Student: The target is the head-to-tail stopper from Caudoviricetes.

Target sequence: MTPKPLRVFVYWNLHRKMWSVKALEGPDKGRVVLRTNGPVVLRRVTAKVSEAGRQRVLREGKKNVHAGIVGEYMGGSAAALTPDARLVTYRPYLQGHFTYTDDGSKYEGSDLAILDNKRVYVA

Starting binder: QSPAALEAEARRRWRSMSRRERRQLLRQLLRSYDGSDGMMDAEDAAANRAFFQSALRNGLSEAEGVIDEEDMIEFLAMLMFLEEQRRRQ

Predicted starting complex, target first:
């Protein structure tokens, strides 16, 4: 039996120094179902940014969670990291979104994301 | 000034800061927490708020081991951006 993977919204929890995995469907919809610093394996991934929230941080200097990653939760078993995977990091204050570390461009989504500590490996 | 340039300057300033100056910046960060935009799970939002309030009340040692250096540097870069914006008004 191969049940449908859970669709989740994953965000970095600053004071816990770990990812909070929030269910977007099912009986736990809206609730964090897993807290972990990794690994978290996601597929069909889209970065989600509240532009209003991001502008509030920039305008008022106030910390909030206004960005995260939506995808299908595939589990916590580490997939093999390839040397060609690109690294993405969350920049919550000045940039207000997820950013590729190699060229500074905005991360908007990918087929695969592996979240391990504060690092996001994407392919 | 680009975000990368601001972050590079913030990193230089951070490296030159005393512990006292770094703690003052940490206090600013903790006071900036709002948690109100609704993306967080309610339990996380409440826990974050309680943690930040406790650290402010009880001295900052609880937060110094939790808020990492890269977050402090980016927060400083944001403050520099905001100051630049205010100077242009």
């Amino acid at each position: 039996m191969t049940p449908k993977p859970l669709r989740v919204f994953v965000y970095w929890n600053l004071h816990r120094k770990m990812w909070s995995v929030k269910a977007l469907e099912g009986p736990d919809k809206g609730r964090v179902v897993l807290r972990t610093n990794g690994p978290v394996v996601l597929r069909r991934v889209t970065a989600k940014v509240s532009e209003a929230g991001r502008q509030r941080v920039l305008r008022e200097g106030k910390k909030n969670v206004h960005a995260g990653i939506v995808g299908e939760y595939m589990g916590g078993s580490a997939a093999a990291l390839t040397p060609d995977a690109r690294l993405v990091t969350y920049r919550p204050y000045l940039q207000g979104h997820f950013t590729y570390t190699d060229d500074g461009s905005k991360y908007e989504g990918s087929d695969l994301a592996i979240l391990d500590n504060k690092r996001v490996y994407v392919a | 000034q680009s975000p990368a340039a601001l972050e590079a300057e913030a990193r230089r300033r951070w490296r030159s800061m005393s512990r006292r100056e770094r703690r003052q910046l940490l206090r600013q960060l903790l006071r900036s927490y709002d948690g109100s935009d609704g993306m967080m799970d309610a339990e996380d939002a409440a826990a974050n708020r309680a943690f930040f309030q406790s650290a402010l009340r009880n001295g900052l040692s609880e937060a110094e081991g939790v808020i990492d250096e890269e977050d402090m540097i980016e927060f400083l870069a944001m403050l520099m951006f905001l100051e630049e914006q205010r100077r242009r008004q």

Every complex described here is a computed model, and every binding outcome is a prediction rather than a measurement.

What happens with D44I+E74Y?

Tutor: Binder D44 hydrogen-bonds to target Y11, N13 and S20 and forms salt bridges with R16 and R35. Binder E74 pairs with target R91, rests against Y93 and bonds to the backbone of L94 and Q95. The variant scores far below the starting design, which remains our template, the best design so far. It has no reliable pose, so its contacts are unknown. Removing two acids from arginine-rich sites is a plausible cause, but neither edit is isolated.

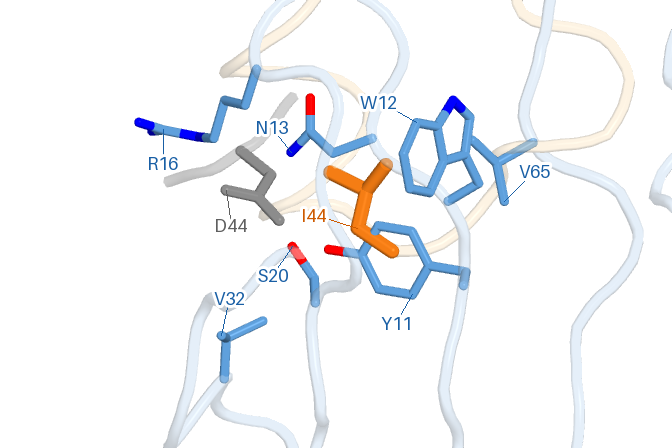
D44I laid onto the earlier pose near target Y11, N13, R16 and S20, with the old side chain gray, the new one orange and target residues blue. The close-ups each come from a single predicted structure, whose polar contacts are dashed; a bond that most other predictions lack is treated as absent in the text.

Student: What about M40E+N48Q?

Tutor: M40, in a binder loop, lies against target Y11 and V65, while N48, in binder helix 3, hydrogen-bonds to target H15. Computed binding goes up, and this becomes the template. E40 keeps both neighbors, and Q48 adds a hydrogen bond to H15's backbone, perhaps through its longer reach. Binder D37 also gains a salt bridge with target R56, and binder M39 a backbone bond with target V65. Either edit could be responsible.

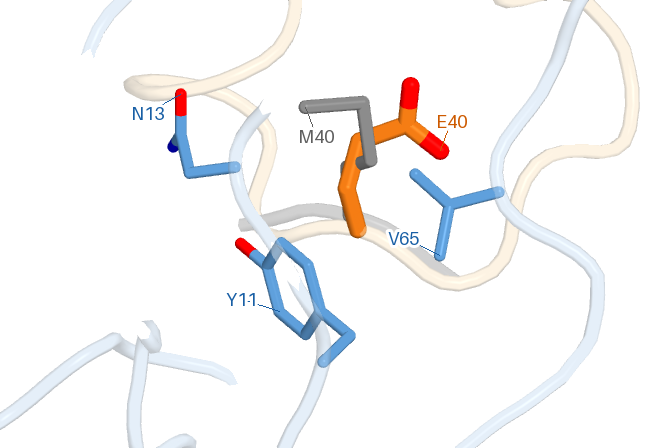
M40E beside target Y11, N13 and V65.

Student: How does M78Y+L82H fare?

Tutor: Both sit in binder helix 4, where M78 touches target G61 and Y93, and L82 touches target L58. The pair is predicted to destabilize the complex and is set aside. Y78 retains only Y93, and H82 finds no lasting partner. Poorer nonpolar packing may explain this, though the edits cannot be separated.

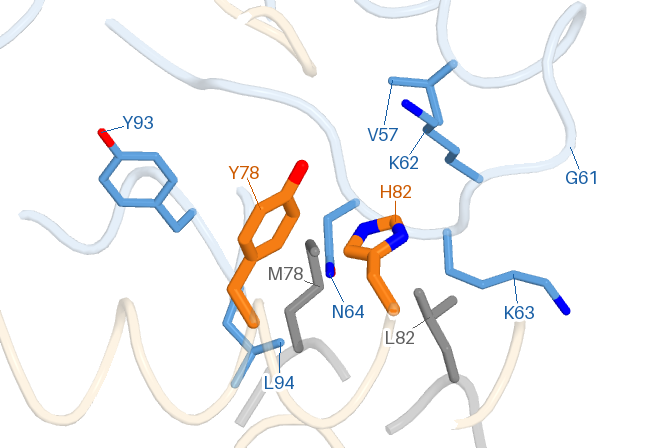
M78Y+L82H with target V57, G61, Y93 and L94.

Student: And G35P+D44E?

Tutor: Binder loop residue G35 only grazes target K63, while D44 bonds to target Y11, N13, S20, R16 and R35. This variant is expected to be a stronger binder, so both edits carry forward. E44 keeps the hydrogen bonds and the R35 salt bridge, gives up R16 and gains packing against target V32. P35 makes little contact. Glutamate may fit the site better, or proline may stiffen the loop.

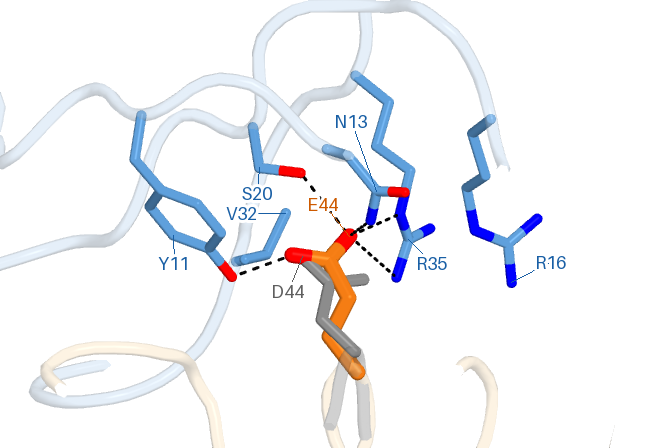
D44E among target Y11, N13, S20, V32 and R35.

Student: What does E44Y do?

Tutor: In binder helix 3, E44 hydrogen-bonds to target Y11, N13 and S20, touches V32 and pairs with R35. Computed binding drops sharply, so E44 stays. Tyrosine lies against target Y11, N13, H15 and R16, but keeps only the N13 hydrogen bond. Binder D41 also loses its bond to the backbone of target V32. The ring's packing apparently cannot replace a charged group that accepts several hydrogen bonds.

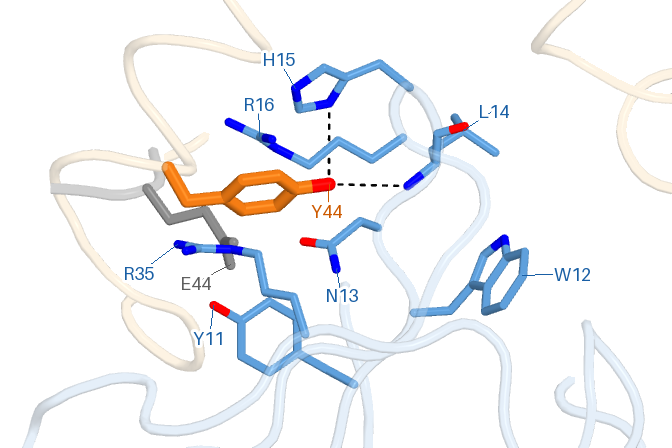
E44Y with target Y11, N13, H15, R16 and R35.

Student: What comes of E74T+L82A?

Tutor: In this template, binder E74 only brushes target R91 and Y93, while L82 rests on target L58 and R59. The variant ranks far below the template and is dropped. T74 meets target L94, but A82 merely skims target V57 and G61, and binder P3 loses L94. Alanine is probably too short to cover L58, and removing the acid near R91 may also matter.

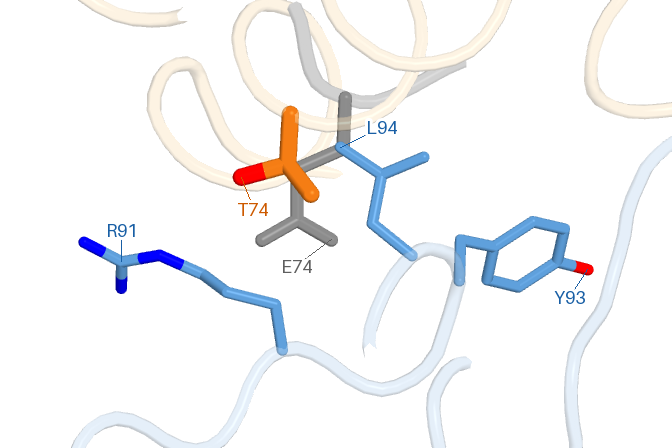
E74T near target R91, Y93 and L94.

Student: Back in the loop, what about E40L?

Tutor: Binder E40 lies along target Y11 and V65. Leucine is expected to give a weaker binder, so glutamate is kept. L40 holds Y11 but loses V65, and the salt bridge from binder D37 to target R56 disappears. Methionine and glutamate both reach Y11 and V65, which suggests that a long, flexible side chain matters more here than hydrophobicity.

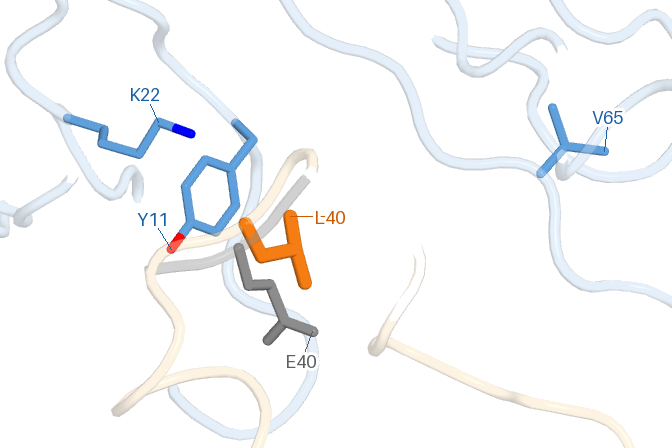
E40L beside target Y11, K22 and V65.

Student: How about E74N+F75L?

Tutor: These helix 4 residues touch the target only lightly, E74 at R91 and Y93, and F75 at G61 and Y93. The edits are predicted to destabilize the complex greatly and are not kept. Both new residues contact target Y93, and N74 also meets R91, but the whole binder shifts. Binder S32 loses its backbone bond to target K63, and binder D34 its salt bridge with target R56. The local gains seem to come at the expense of these distant anchors.

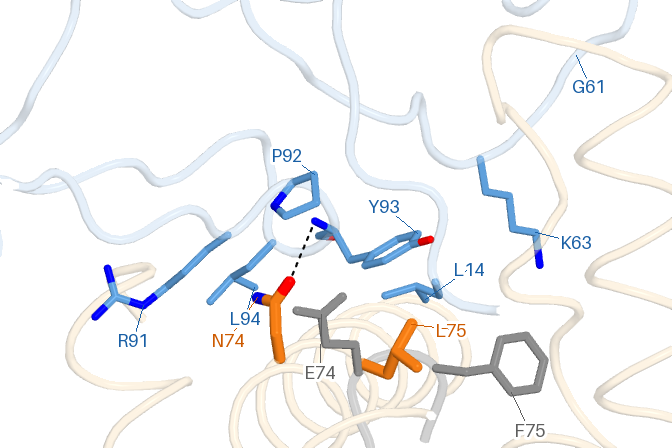
E74N+F75L with target G61, K63, R91 and Y93.

Student: What happens with M78Q?

Tutor: Binder M78 sits against target V57, G61 and Y93. Computed binding is essentially unchanged, and the template keeps methionine. Q78 touches target L94 instead, binder Q48 gains a bond to the backbone of target L14, and binder L82 loses target R59. These changes may roughly cancel.

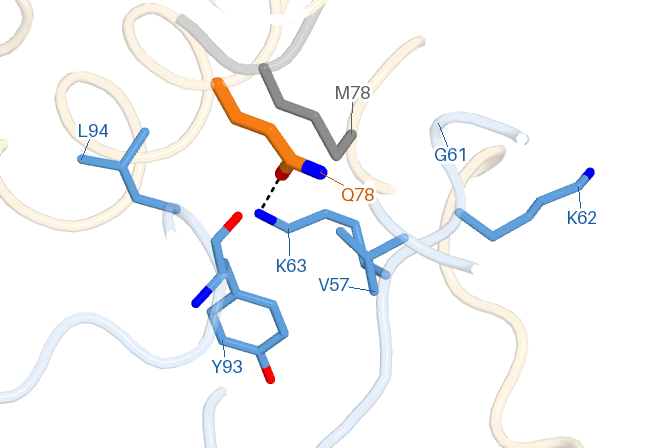
M78Q among target V57, G61, Y93 and L94.

Student: And E44F?

Tutor: Binder E44 has its hydrogen bonds to target Y11, N13 and S20 and its salt bridge to R35. The variant is expected to be a much weaker binder, leaving the template as it is. F44 presses against target Y11, N13 and H15 with none of those bonds. Covering polar groups without offering them partners is probably costly.

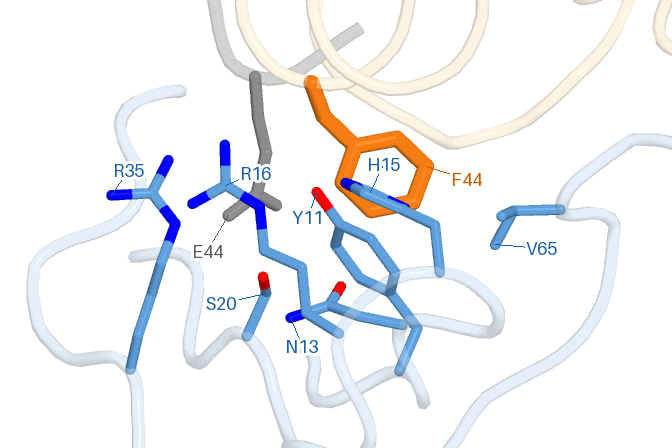
E44F with target Y11, N13, H15, S20 and R35.

Student: What does L82V do?

Tutor: Binder L82 contacts target L58 and R59. Valine is predicted to stabilize the complex and joins the template. V82 keeps L58 and releases R59, while binder F81 gains target Y93 and binder S32 gains target K62. A compact nonpolar side chain may let the helix settle better while still covering L58, which neither histidine nor alanine does in the paired variants.

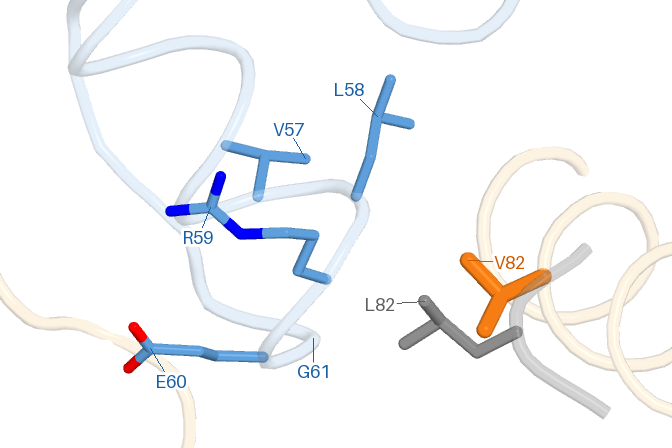
L82V beside target V57, L58 and R59.

Student: How does Q48G compare?

Tutor: Binder Q48 rests against target H15 and hydrogen-bonds to both its side chain and its backbone. With glycine, computed binding goes down, so Q48 stays. G48 hardly reaches H15. The missing amide probably accounts for this, and glycine may also loosen helix 3.

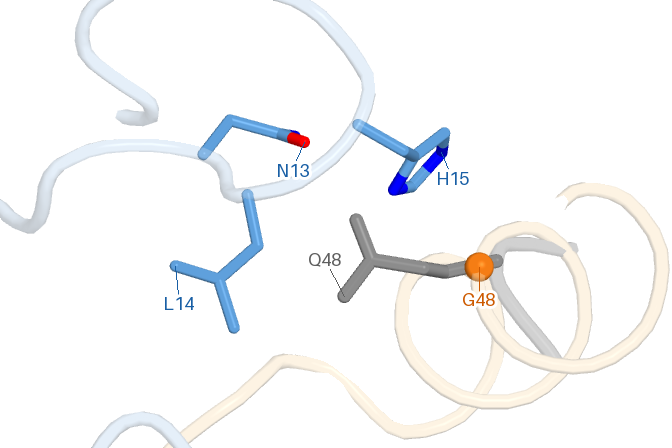
Q48G near target N13, L14 and H15.

Student: What about G38A+F52M?

Tutor: G38, in the binder loop, grazes target V65, and F52, in helix 3, grazes target L14 and H15. This pair scores far below the template and is discarded. A38 has no stable contact, M52 only brushes L14, and binder Q48 loses its bond to H15's backbone. The direct contacts explain little of so large a drop. The loop may need glycine's backbone freedom, but that edit is not isolated.

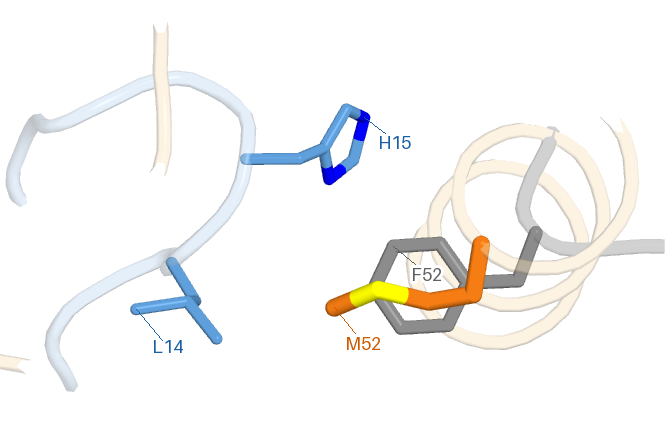
F52M beside target L14 and H15.

Student: And S36Q?

Tutor: Binder loop residue S36 makes only glancing contact with target R56 and N64. The edit is predicted to destabilize the complex, so serine remains. Q36 leans on R56, and binder D37 loses its salt bridge to that arginine. The larger side chain appears to displace a more useful charge pair.

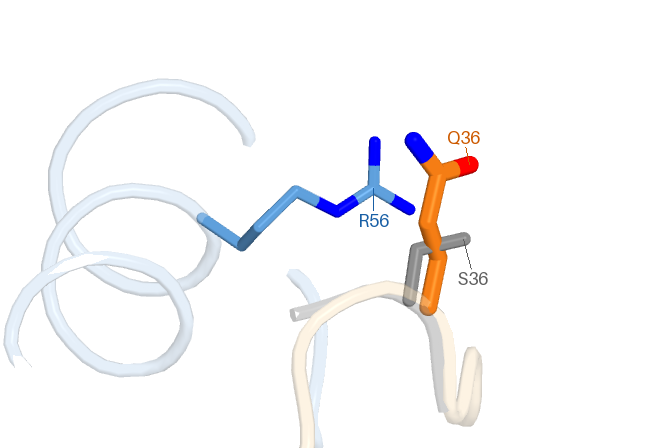
S36Q with target R56.

Student: What follows from Y33W?

Tutor: Y33, in the same binder loop, scarcely touches target K63. Tryptophan scores below the template and is not adopted. W33 spreads over target L14, K63, N64 and V65, while binder S32 loses target K62. The contacts do not clearly explain the result, but they show that touching more of the target need not improve predicted binding.

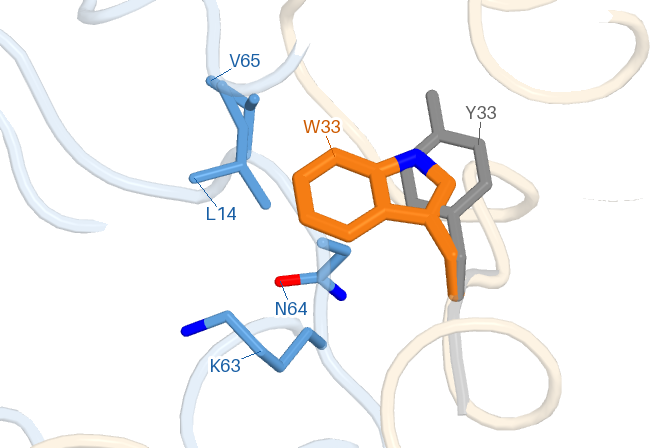
Y33W among target L14, K63, N64 and V65.

Student: How does E44L fare?

Tutor: Binder E44 lies against target V32 and R35, pairs with R35's charge and hydrogen-bonds to Y11, N13 and S20. Computed binding falls steeply, and the template is unchanged. L44 preserves the packing against V32 and R35 but none of the polar bonds. Together with the aromatic variants, this points to the carboxylate as what the site needs.

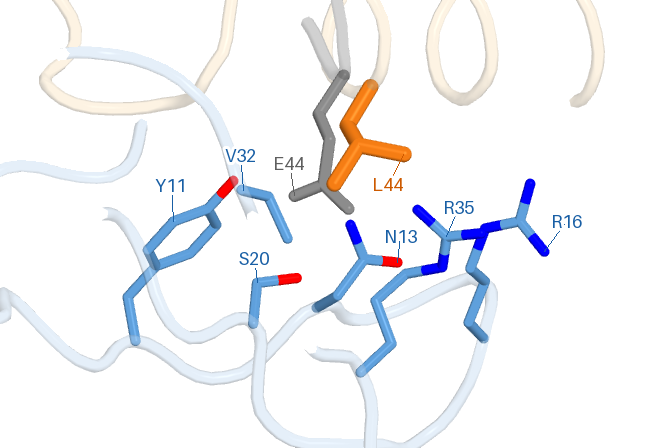
E44L with target Y11, N13, S20, V32 and R35.

Student: What happens with F52Q+D68K?

Tutor: Binder F52 lightly touches target L14 and H15, and D68, in the loop before helix 4, just reaches target K118. A far weaker binder is expected, and neither edit is kept. Neither new residue holds a contact, and binder I67 and D71 both come off target L14. Lysine may be repelled by K118, and glutamine may undermine the packing around L14, but their shares are unknown.

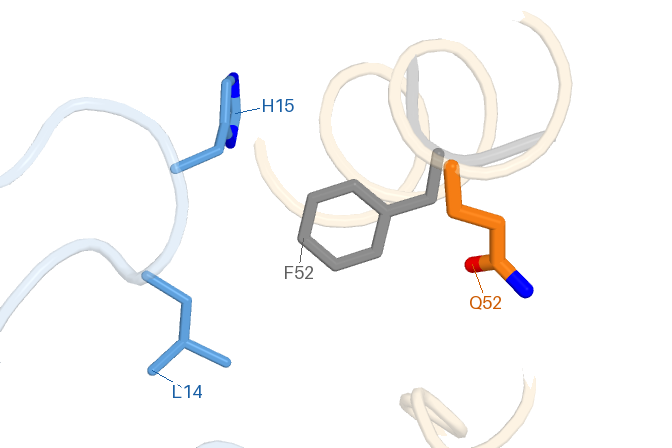
F52Q near target L14 and H15.

Student: And F52Y?

Tutor: Again, binder F52 sits at the edge of target L14 and H15. Computed binding goes down, so phenylalanine stays. Y52 only skims L14, a change too small to explain the outcome. The added hydroxyl may be poorly accommodated within the binder itself.

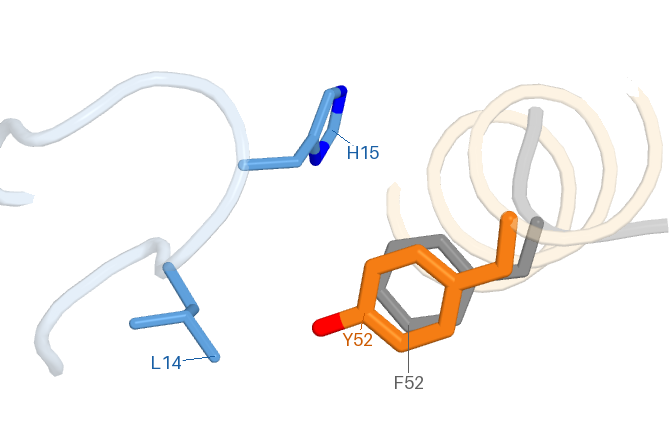
F52Y alongside target L14 and H15.

Student: Which design is best overall?

Tutor: The template carrying G35P+M40E+D44E+N48Q+L82V. Its predicted binding is far above the starting design's, and its interface is modeled with confidence.

Final binder: QSPAALEAEARRRWRSMSRRERRQLLRQLLRSYDPSDGMEDAEEAAAQRAFFQSALRNGLSEAEGVIDEEDMIEFLAMLMFVEEQRRRQ

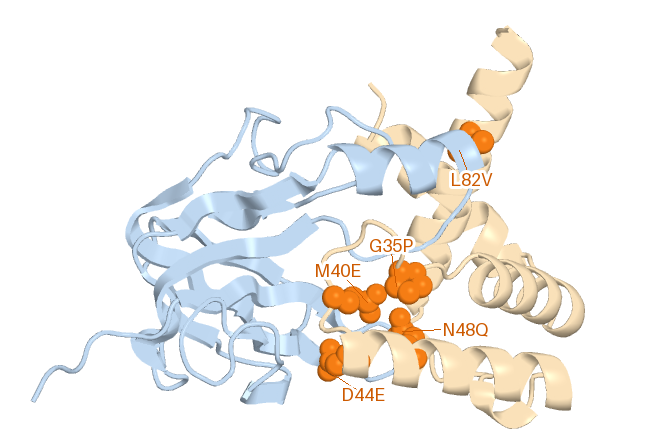
The whole final complex, with the target pale blue, the binder pale orange and side chains that differ from the start as orange spheres.

Student: What does this target want from a binder?

Tutor: Most clearly, the predictions favor an acid at binder position 44, hydrogen-bonding to target Y11, N13 and S20 and pairing with R35. They also favor an amide at 48 to engage target H15, a long, flexible side chain at 40 across target Y11 and V65, and a compact nonpolar residue at 82 against target L58.

In the final model, the binder loop supplies much of the remaining interface. Its D34 and D37 pair with target R56, and its M39 nestles against target F9, K48, S50 and H66. Binder helix 4 covers target Y93, although its position 78 tolerates glutamine.

The predictions argue against aromatic or aliphatic residues at binder position 44, leucine at 40, glycine at 48, and the larger side chains tried at 33 and 36. They prefer F52 despite its faint contact. Keeping G38, D68, E74 and F75 also looks prudent, though that evidence comes only from paired edits. Overall, they favor preserving the polar network over adding bulk that disturbs it.